Biochemist: The target is an Hpt domain-containing protein from Aeromonas: SLYLKATRDDLAELERCSTEEDEVGVNAALHKLKGAARMVGATALVAVIEEWQQAPHPMLQARLNRALDEFSQQFSKRAQDDHH

The starting nanobody, numbered sequentially along its chain, is: QVQLVESGGGSVQAGGSLRLSCAASGKTDSIKAMGWFRQAPGKEREGVAALRTGRGRTYYADSVKGRFTVSLDNAKNTVYLQMNSLKPEDTALYYCAAFAGRIWLSPLSDGYEYWGQGTQVTVSA

Predicted structure:
């Protein structure tokens, strides 16, 4: 679906910005992903993005990446189900 | 899955040098960064050096800057740690770690997904 594609594009943009060390781009992509996460009830991802936006801290990186992985896995399963 | 195998540890006198190697195998295309960590008995594990596998910077703990150099051979998926001017304080179990997460902003802190079993480095006075 279109929103699944848009979410995958936002994840890819996040990774590109991280690779390029573009902190502004990372922040923008996380903001978009927070919106998508709210729509599907990915509360762990929403919570950690909000904490990071208040005060980025190195200790949040592991939580953020874990939440992004869980979110991405949920979305991949949803996309497979939607194609049936 | 990524598997990491460290080698090159050993015993050396203060002032000496060692070169550690860490070979990565498995789904290595997912690796975005590699790092070296160490843990001395009774202390917390600490980041030592790290680099991004693509175009990226190297990062070092203050305690090792100017003495240690991290490098990568992309063709062999192998990261190296050249340790010069070794001190007794460098004695530790050294771990290789691989990062495959989506963002990497804290090179010397936790959040690496894959870890080797470690190689012992012992520096005698």
């Amino acid at each position: 679906s279109l929103y699944l594609k848009a979410t995958r594009d936002d994840l890819a943009e996040l990774e590109r910005c991280s690779t390029e060390e573009d902190e502004v781009g990372v922040n923008a992509a996380l903001h978009k992903l927070k919106g998508a996460a709210r729509m599907v009830g990915a509360t762990a991802l929403v919570a950690v993005i909000e904490e990071w936006q208040q005060a980025p801290h190195p200790m949040l990186q592991a939580r953020l990446n874990r939440a992004l992985d869980e979110f991405s896995q949920q979305f991949s399963k949803r996309a497979q189900d939607d194609h049936h | 899955q990524v598997q990491l195998v460290e080698s090159g540890g050993g015993s050396v006198q203060a002032g000496g040098s060692l070169r550690l190697s860490c070979a990565a195998s498995g789904k290595t295309d997912s690796i975005k960064a590699m790092g070296w960590f160490r843990q001395a008995p009774g202390k917390e594990r600490e980041g030592v050096a790290a680099l991004r596998t693509g175009r990226g910077r190297t990062y070092y703990a203050d305690s090792v800057k100017g003495r240690f150099t991290v490098s990568l051979d992309n063709a062999k998926n192998t990261v190296y740690l050249q340790m010069n001017s070794l001190k007794p304080e460098d004695t530790a179990l050294y771990y290789c770690a691989a990062f495959a997460g989506r963002i990497w902003l804290s090179p010397l802190s936790d959040g690496y997904e894959y870890w080797g079993q470690g190689t012992q480095v012992t520096v005698s006075a």

All structures and binding effects here are computed, not measured.

What does Gly101Thr + Ile103Thr do in the binder's CDR3?

Structural biologist: Gly101 grazes target Asn65, while Ile103 rests against target Leu14, Ser18 and Leu64 and makes a backbone hydrogen bond to Asn65. The variant is predicted to weaken binding and has no reliable pose. Threonine may be too polar for those leucines.

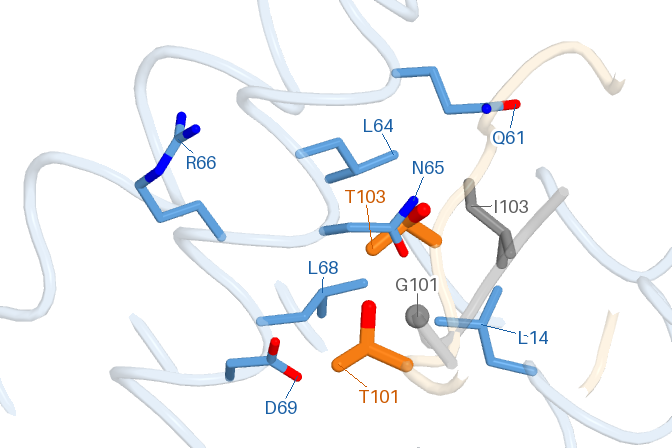
Gly101Thr + Ile103Thr overlaid on the incumbent's pose near target Leu14, Leu64 and Asn65, with old side chains gray, new ones orange and target residues blue. Each close-up shows one of several predicted models, with close polar atoms joined by dashes; the description keeps to bonds found in a majority of the models.

Biochemist: And Arg57Trp + Ile103Leu?

Structural biologist: Arg57, in CDR2, lies against target Glu21, and Ile103 sits by the same leucines. This is a poorer predicted binder, with no dependable placement. Losing a positive charge near Glu21 or reshaping residue 103 could be responsible.

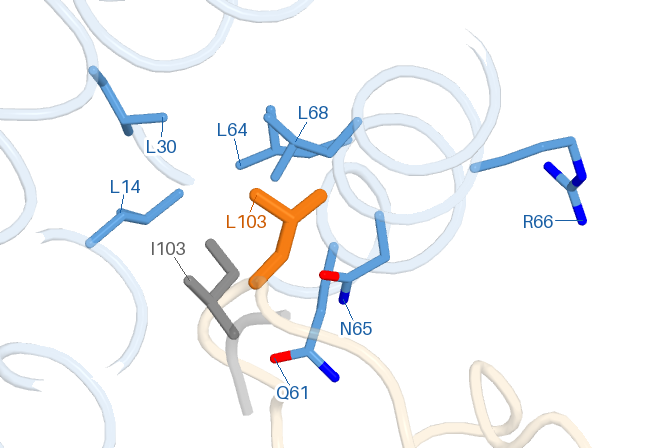
Ile103Leu overlaid on the incumbent's pose near target Leu14, Leu30 and Leu64.

Biochemist: What about Phe99Tyr + Leu105Trp, both in CDR3?

Structural biologist: Phe99 skims target Gln61 and Asn65. Leu105 contacts target Trp52, and its backbone bonds to Gln61. The pair is predicted to be deleterious, so the start remains the incumbent. The pose is uncertain, though tryptophan may be too bulky here.

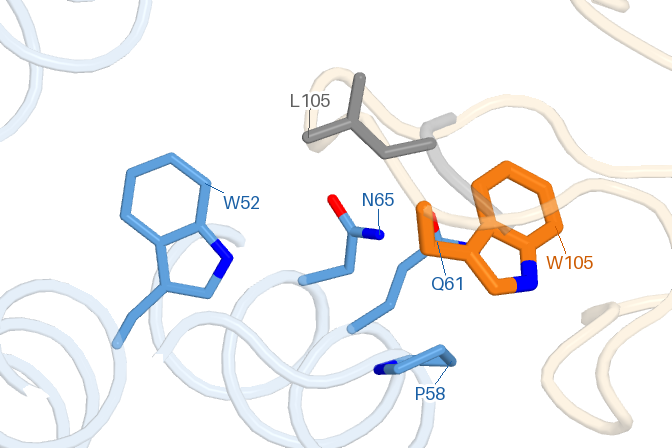
Leu105Trp overlaid on the incumbent's pose near target Trp52, Pro58 and Gln61.

Biochemist: How does Trp104Met + Leu105Tyr fare?

Structural biologist: Trp104 bonds through its backbone to target Ser18, and Leu105 leans on target Trp52. The variant is predicted to strengthen binding greatly and becomes the incumbent. Both backbone bonds persist, and Tyr105 covers target Trp52, Pro56, His57 and Pro58. Binder Ile103 now reaches Trp52 too, and binder Arg55 forms a salt bridge with target Glu20, although binder Ser106 loses its bond to Gln61. Broader nonpolar packing probably helps, but neither swap can take sole credit.

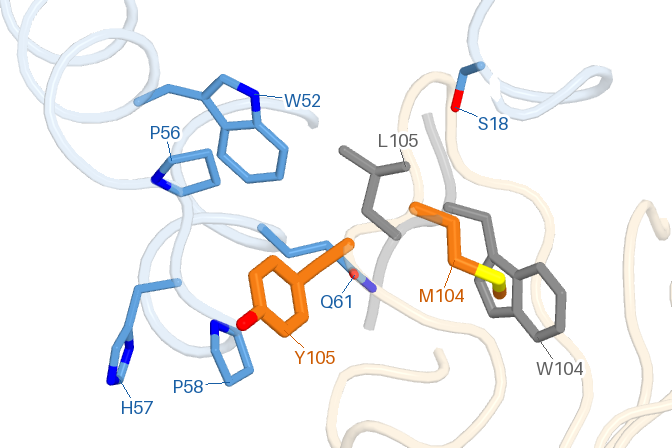
Trp104Met + Leu105Tyr beside target Ser18, Trp52 and Pro58.

Biochemist: What happens with Ile103Arg + Pro107Thr?

Structural biologist: Ile103 now nestles among target Leu14, Leu30, Trp52, Leu64 and Leu68, while Pro107 just brushes target Glu21. This is a much poorer predicted binder, without a trustworthy pose. Burying a charge in that hydrophobic pocket would likely be costly.

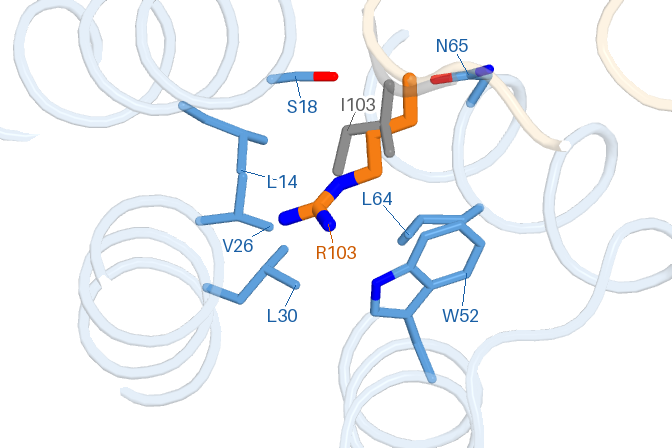
Ile103Arg overlaid on the incumbent's pose near target Leu14, Leu30 and Trp52.

Biochemist: And Arg102Phe + Ile103Val + Asp110Leu, all in CDR3?

Structural biologist: Arg102 makes salt bridges with target Glu15 and Asp69, touches Leu68 and bonds to Ser72 and Asn65. Ile103 fills the pocket, and Asp110 grazes target Pro58. The trio is predicted to be strongly deleterious. No convincing pose emerges, so the cause is unclear.

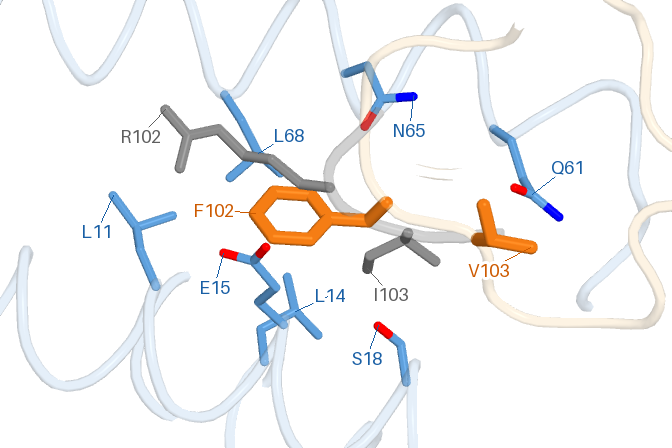
Arg102Phe + Ile103Val near target Leu14, Glu15 and Leu68.

Biochemist: What about Phe99Tyr + Tyr105Ile?

Structural biologist: Phe99 rests on target Gln61, and Tyr105 spans target Trp52 and the Pro56 to Pro58 stretch. The swaps are predicted to weaken binding sharply. Tyr99 adds a hydrogen bond to target Asn65, but Ile105 loses that stretch, and binder Arg55 loses its salt bridge. Branching close to the backbone may make isoleucine a poor fit.

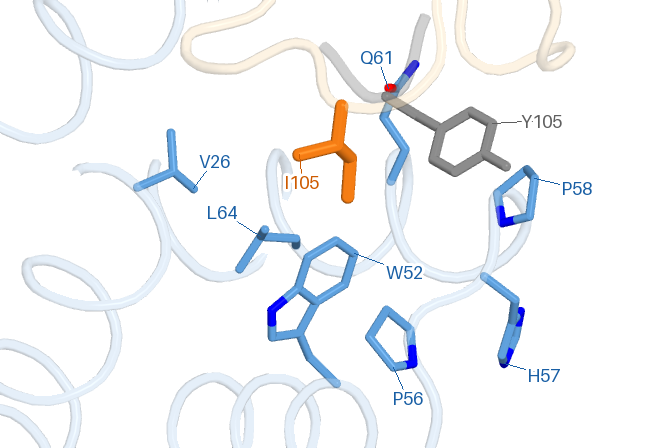
Tyr105Ile beside target Trp52, Pro56, His57 and Pro58.

Biochemist: How about Arg102Pro + Ile103Thr?

Structural biologist: Both original residues make backbone bonds to target Asn65, besides their salt bridges and pocket contacts. The variant is a far poorer predicted binder and cannot be placed reliably. Proline has no backbone NH to donate, and threonine adds polarity to the pocket, so either could hurt.

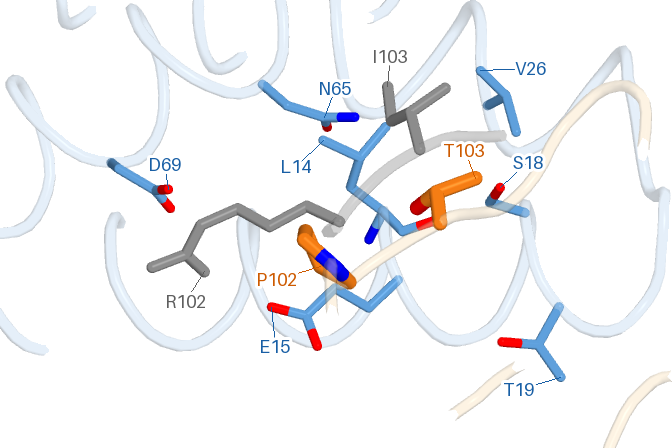
Arg102Pro + Ile103Thr overlaid on the incumbent's pose near target Leu14, Glu15 and Asn65.

Biochemist: And Arg52Ile + Arg102Phe + Ile103Val?

Structural biologist: Binder Arg52, in CDR2, touches target Glu21, Arg102 pairs with the target's acids, and Ile103 occupies the pocket. The set is predicted to be neutral, so the incumbent stays. Ile52 touches target Thr19, Phe102 lies across target Leu11, Leu14, Glu15, Leu68 and Asp69, and Val103 falls short of Leu30 and Leu68. Gains and losses may cancel. The same two CDR3 swaps accompanied Asp110Leu, so that setback seems to depend on their partner.

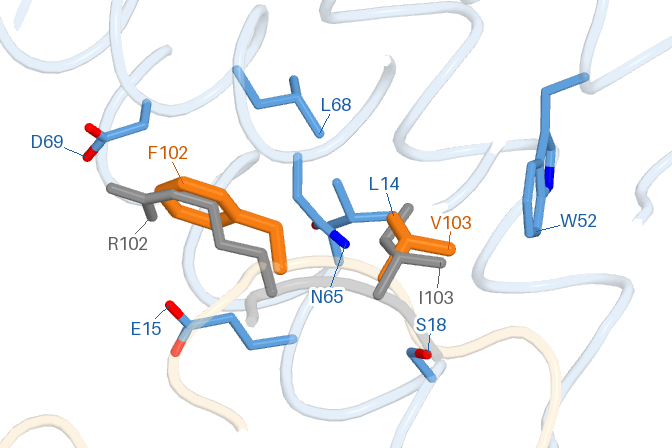
Arg102Phe + Ile103Val beside target Leu14, Trp52 and Leu68.

Biochemist: What does Arg55Asn + Ala100Val + Glu113Asp do?

Structural biologist: Arg55, in CDR2, has its salt bridge to target Glu20, while the two CDR3 residues make no lasting target contact. The variant is predicted to be beneficial and takes over as incumbent. Asn55 bonds to the backbone of target Thr19, and Val100 and Asp113 stay clear of the target. These contacts do not readily explain the gain.

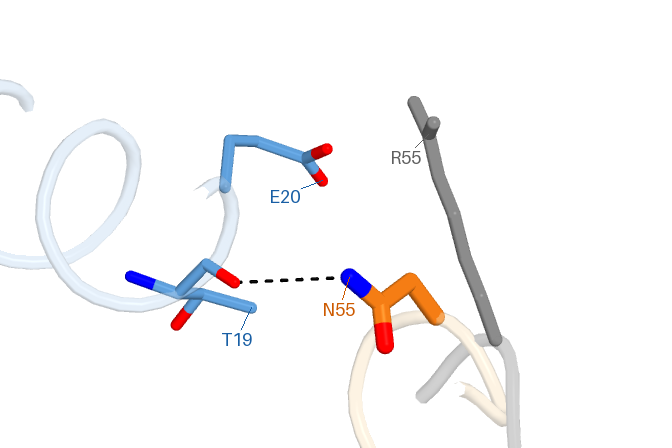
Arg55Asn beside target Thr19 and Glu20.

Biochemist: What about Tyr59Lys + Tyr105Met?

Structural biologist: Tyr59, in CDR2, both leans on and hydrogen-bonds to target Glu21, and Tyr105 covers the patch by target Trp52. This is a poorer predicted binder. Lys59 makes a salt bridge to Glu21, and Met105 keeps the same partners. Perhaps two flexible chains fit less snugly than the rings.

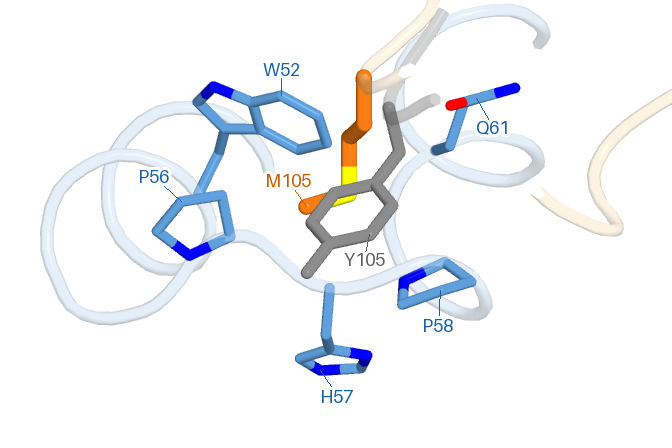
Tyr105Met beside target Trp52, His57 and Pro58.

Biochemist: And Ile103Pro + Met104Leu?

Structural biologist: Ile103 holds the pocket and bonds to target Asn65, while Met104's backbone bonds to target Ser18. The pair is predicted to weaken binding severely, leaving no credible pose. Proline could distort the loop that presents both bonds.

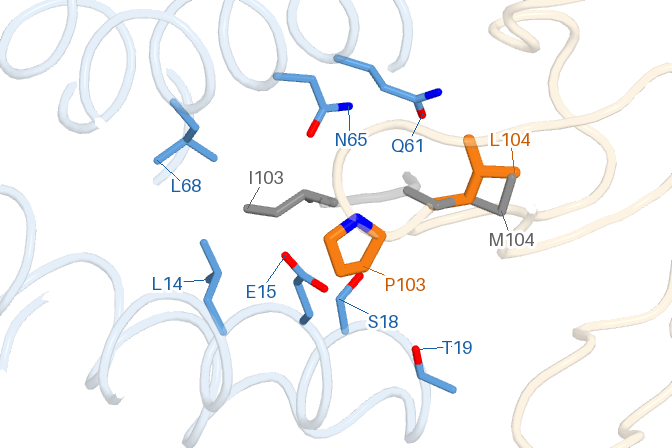
Ile103Pro + Met104Leu overlaid on the incumbent's pose near target Leu14, Ser18 and Asn65.

Biochemist: How does Arg102Phe + Tyr105Leu fare?

Structural biologist: Arg102 touches target Leu11 and Leu68 alongside its salt bridges, and Tyr105 covers target Trp52 and Pro56 to Pro58. The variant is predicted to strengthen binding and becomes the incumbent. Phe102 lies against target Leu11, Glu15, Leu68 and Asp69 and keeps the Asn65 bond. Leu105, the starting residue, now reaches all of tyrosine's partners, though binder Gly111 loses a bond to target Gln61. A ring may suit the leucines better than a charge does, but the swaps are not separated.

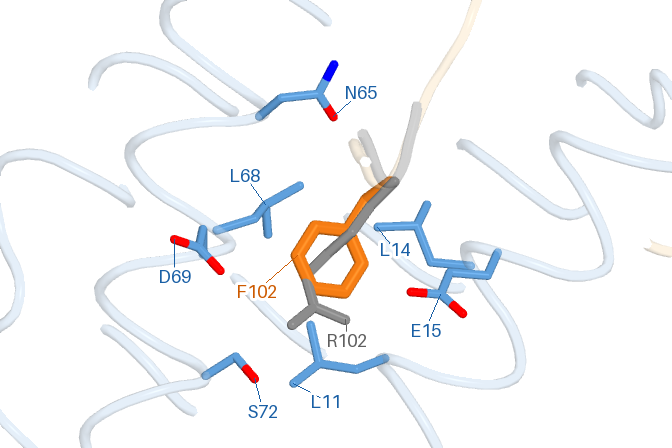
Arg102Phe beside target Leu11, Glu15, Leu68 and Asp69.

Biochemist: What about Phe99Arg + Gly101Asp?

Structural biologist: Both original residues lightly touch target Asn65, and Phe99 also skims Gln61. The swaps are predicted to be highly deleterious, and the pose is unresolved. New charges may disturb the loop, and Asp101 could be repelled by target Asp69.

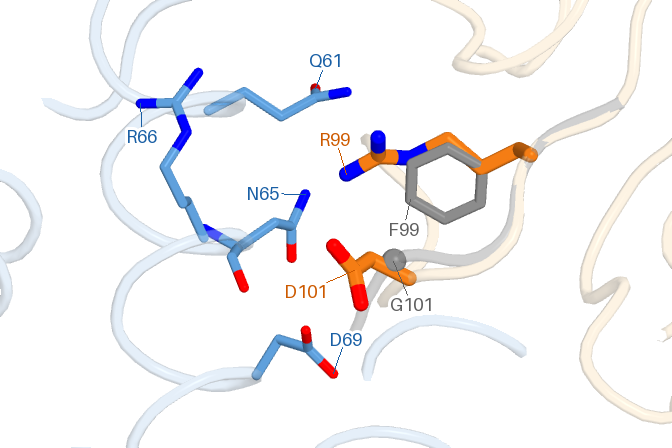
Phe99Arg + Gly101Asp overlaid on the incumbent's pose near target Gln61, Asn65 and Asp69.

Biochemist: And Gly101Thr + Gly111Gln?

Structural biologist: These CDR3 glycines graze target Asn65 and Gln61, respectively. The result is a much poorer predicted binder with no settled placement. Glycine permits backbone angles that other residues resist, which this loop may need.

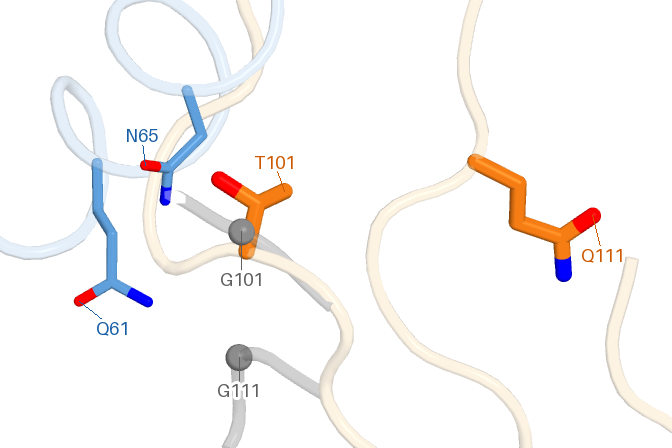
Gly101Thr + Gly111Gln overlaid on the incumbent's pose near target Gln61 and Asn65.

Biochemist: What happens with Lys32Leu + Met104Ile?

Structural biologist: Lys32, in CDR1, forms a salt bridge with target Glu15, and Met104 bonds to target Ser18. The pair is predicted to weaken binding. Ile104 keeps that bond, Leu32 touches Glu15, and both Leu32 and binder Thr53 bond to target Thr19. These gains may not repay the lost charge pair.

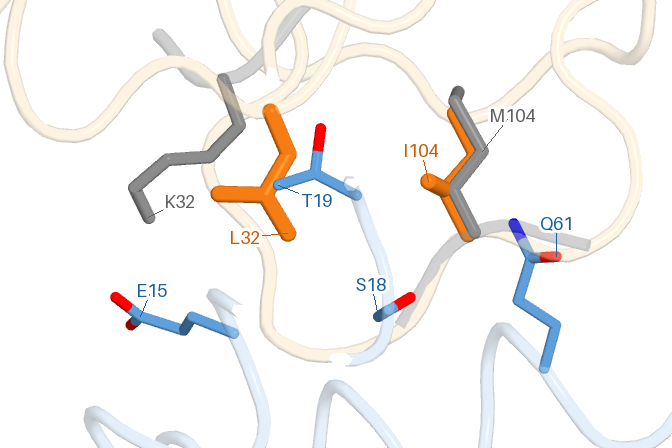
Lys32Leu + Met104Ile beside target Glu15, Ser18 and Thr19.

Biochemist: How about Gly101Ser + Phe102Tyr?

Structural biologist: Gly101 brushes target Asn65, and Phe102 lies against target Leu11, Glu15, Leu68 and Asp69. The variant is predicted to be strongly deleterious. Ser101 presses on Asn65, and Tyr102 gains bonds to target Ser18 and Ser72 but leaves Asp69. Binder Ile103 loses target Leu30, suggesting the loop sits less deeply.

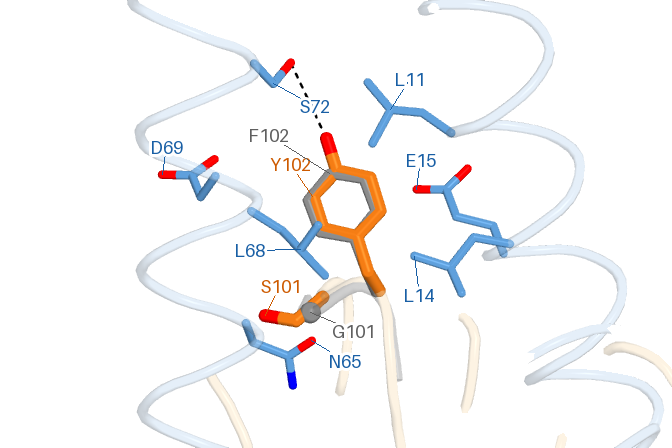
Gly101Ser + Phe102Tyr beside target Asn65, Asp69 and Ser72.

Biochemist: And Gly101His + Leu105Ile?

Structural biologist: Gly101 has only its slight contact with target Asn65, while Leu105 covers the patch by target Trp52. This is a poorer predicted binder. His101 touches Asn65 and bonds to target Asp69, but Ile105 misses target Pro56 and His57. Isoleucine again covers less, and losing the glycine may also cost something.

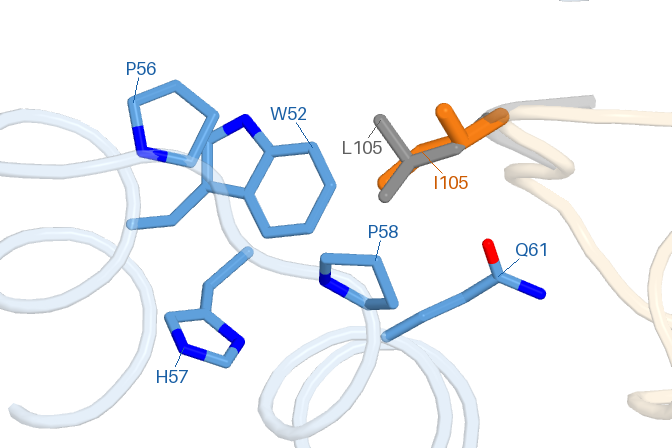
Leu105Ile beside target Trp52, Pro56, His57 and Pro58.

Biochemist: Which design is best overall?

Structural biologist: It carries Arg55Asn + Ala100Val + Arg102Phe + Trp104Met + Glu113Asp and is a far better predicted binder than the start, with moderate confidence in its interface. Its sequence is: QVQLVESGGGSVQAGGSLRLSCAASGKTDSIKAMGWFRQAPGKEREGVAALRTGNGRTYYADSVKGRFTVSLDNAKNTVYLQMNSLKPEDTALYYCAAFVGFIMLSPLSDGYDYWGQGTQVTVSA

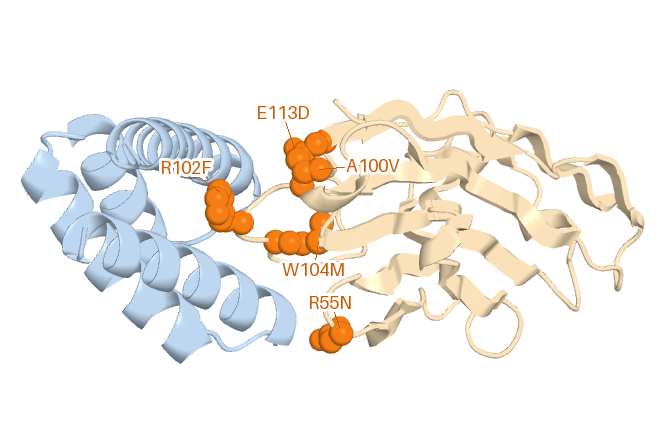
The final complex, with the target pale blue, the binder pale orange and side chains that differ from the start as orange spheres.

Biochemist: So what does this target want from a binder?

Structural biologist: The predictions favor a hydrophobic CDR3 held by backbone bonds to target Ser18, Gln61 and Asn65. That means phenylalanine at binder position 102 against target Leu11 and Leu68, isoleucine at 103 in the pocket of Leu14, Leu30, Trp52 and Leu64, methionine at 104, and leucine or tyrosine at 105 across Trp52 and Pro56 to Pro58. Around this core, they favor polar partners for the target's acids: binder Lys32 for Glu15, Asn55 for Glu20, and Arg52, Arg57 and Tyr59 for Glu21.

They disfavor replacing binder Gly101, polar or charged residues at 103, proline at 102 or 103, and isoleucine at 105. Since every swap came with others, these preferences are inferences about each position.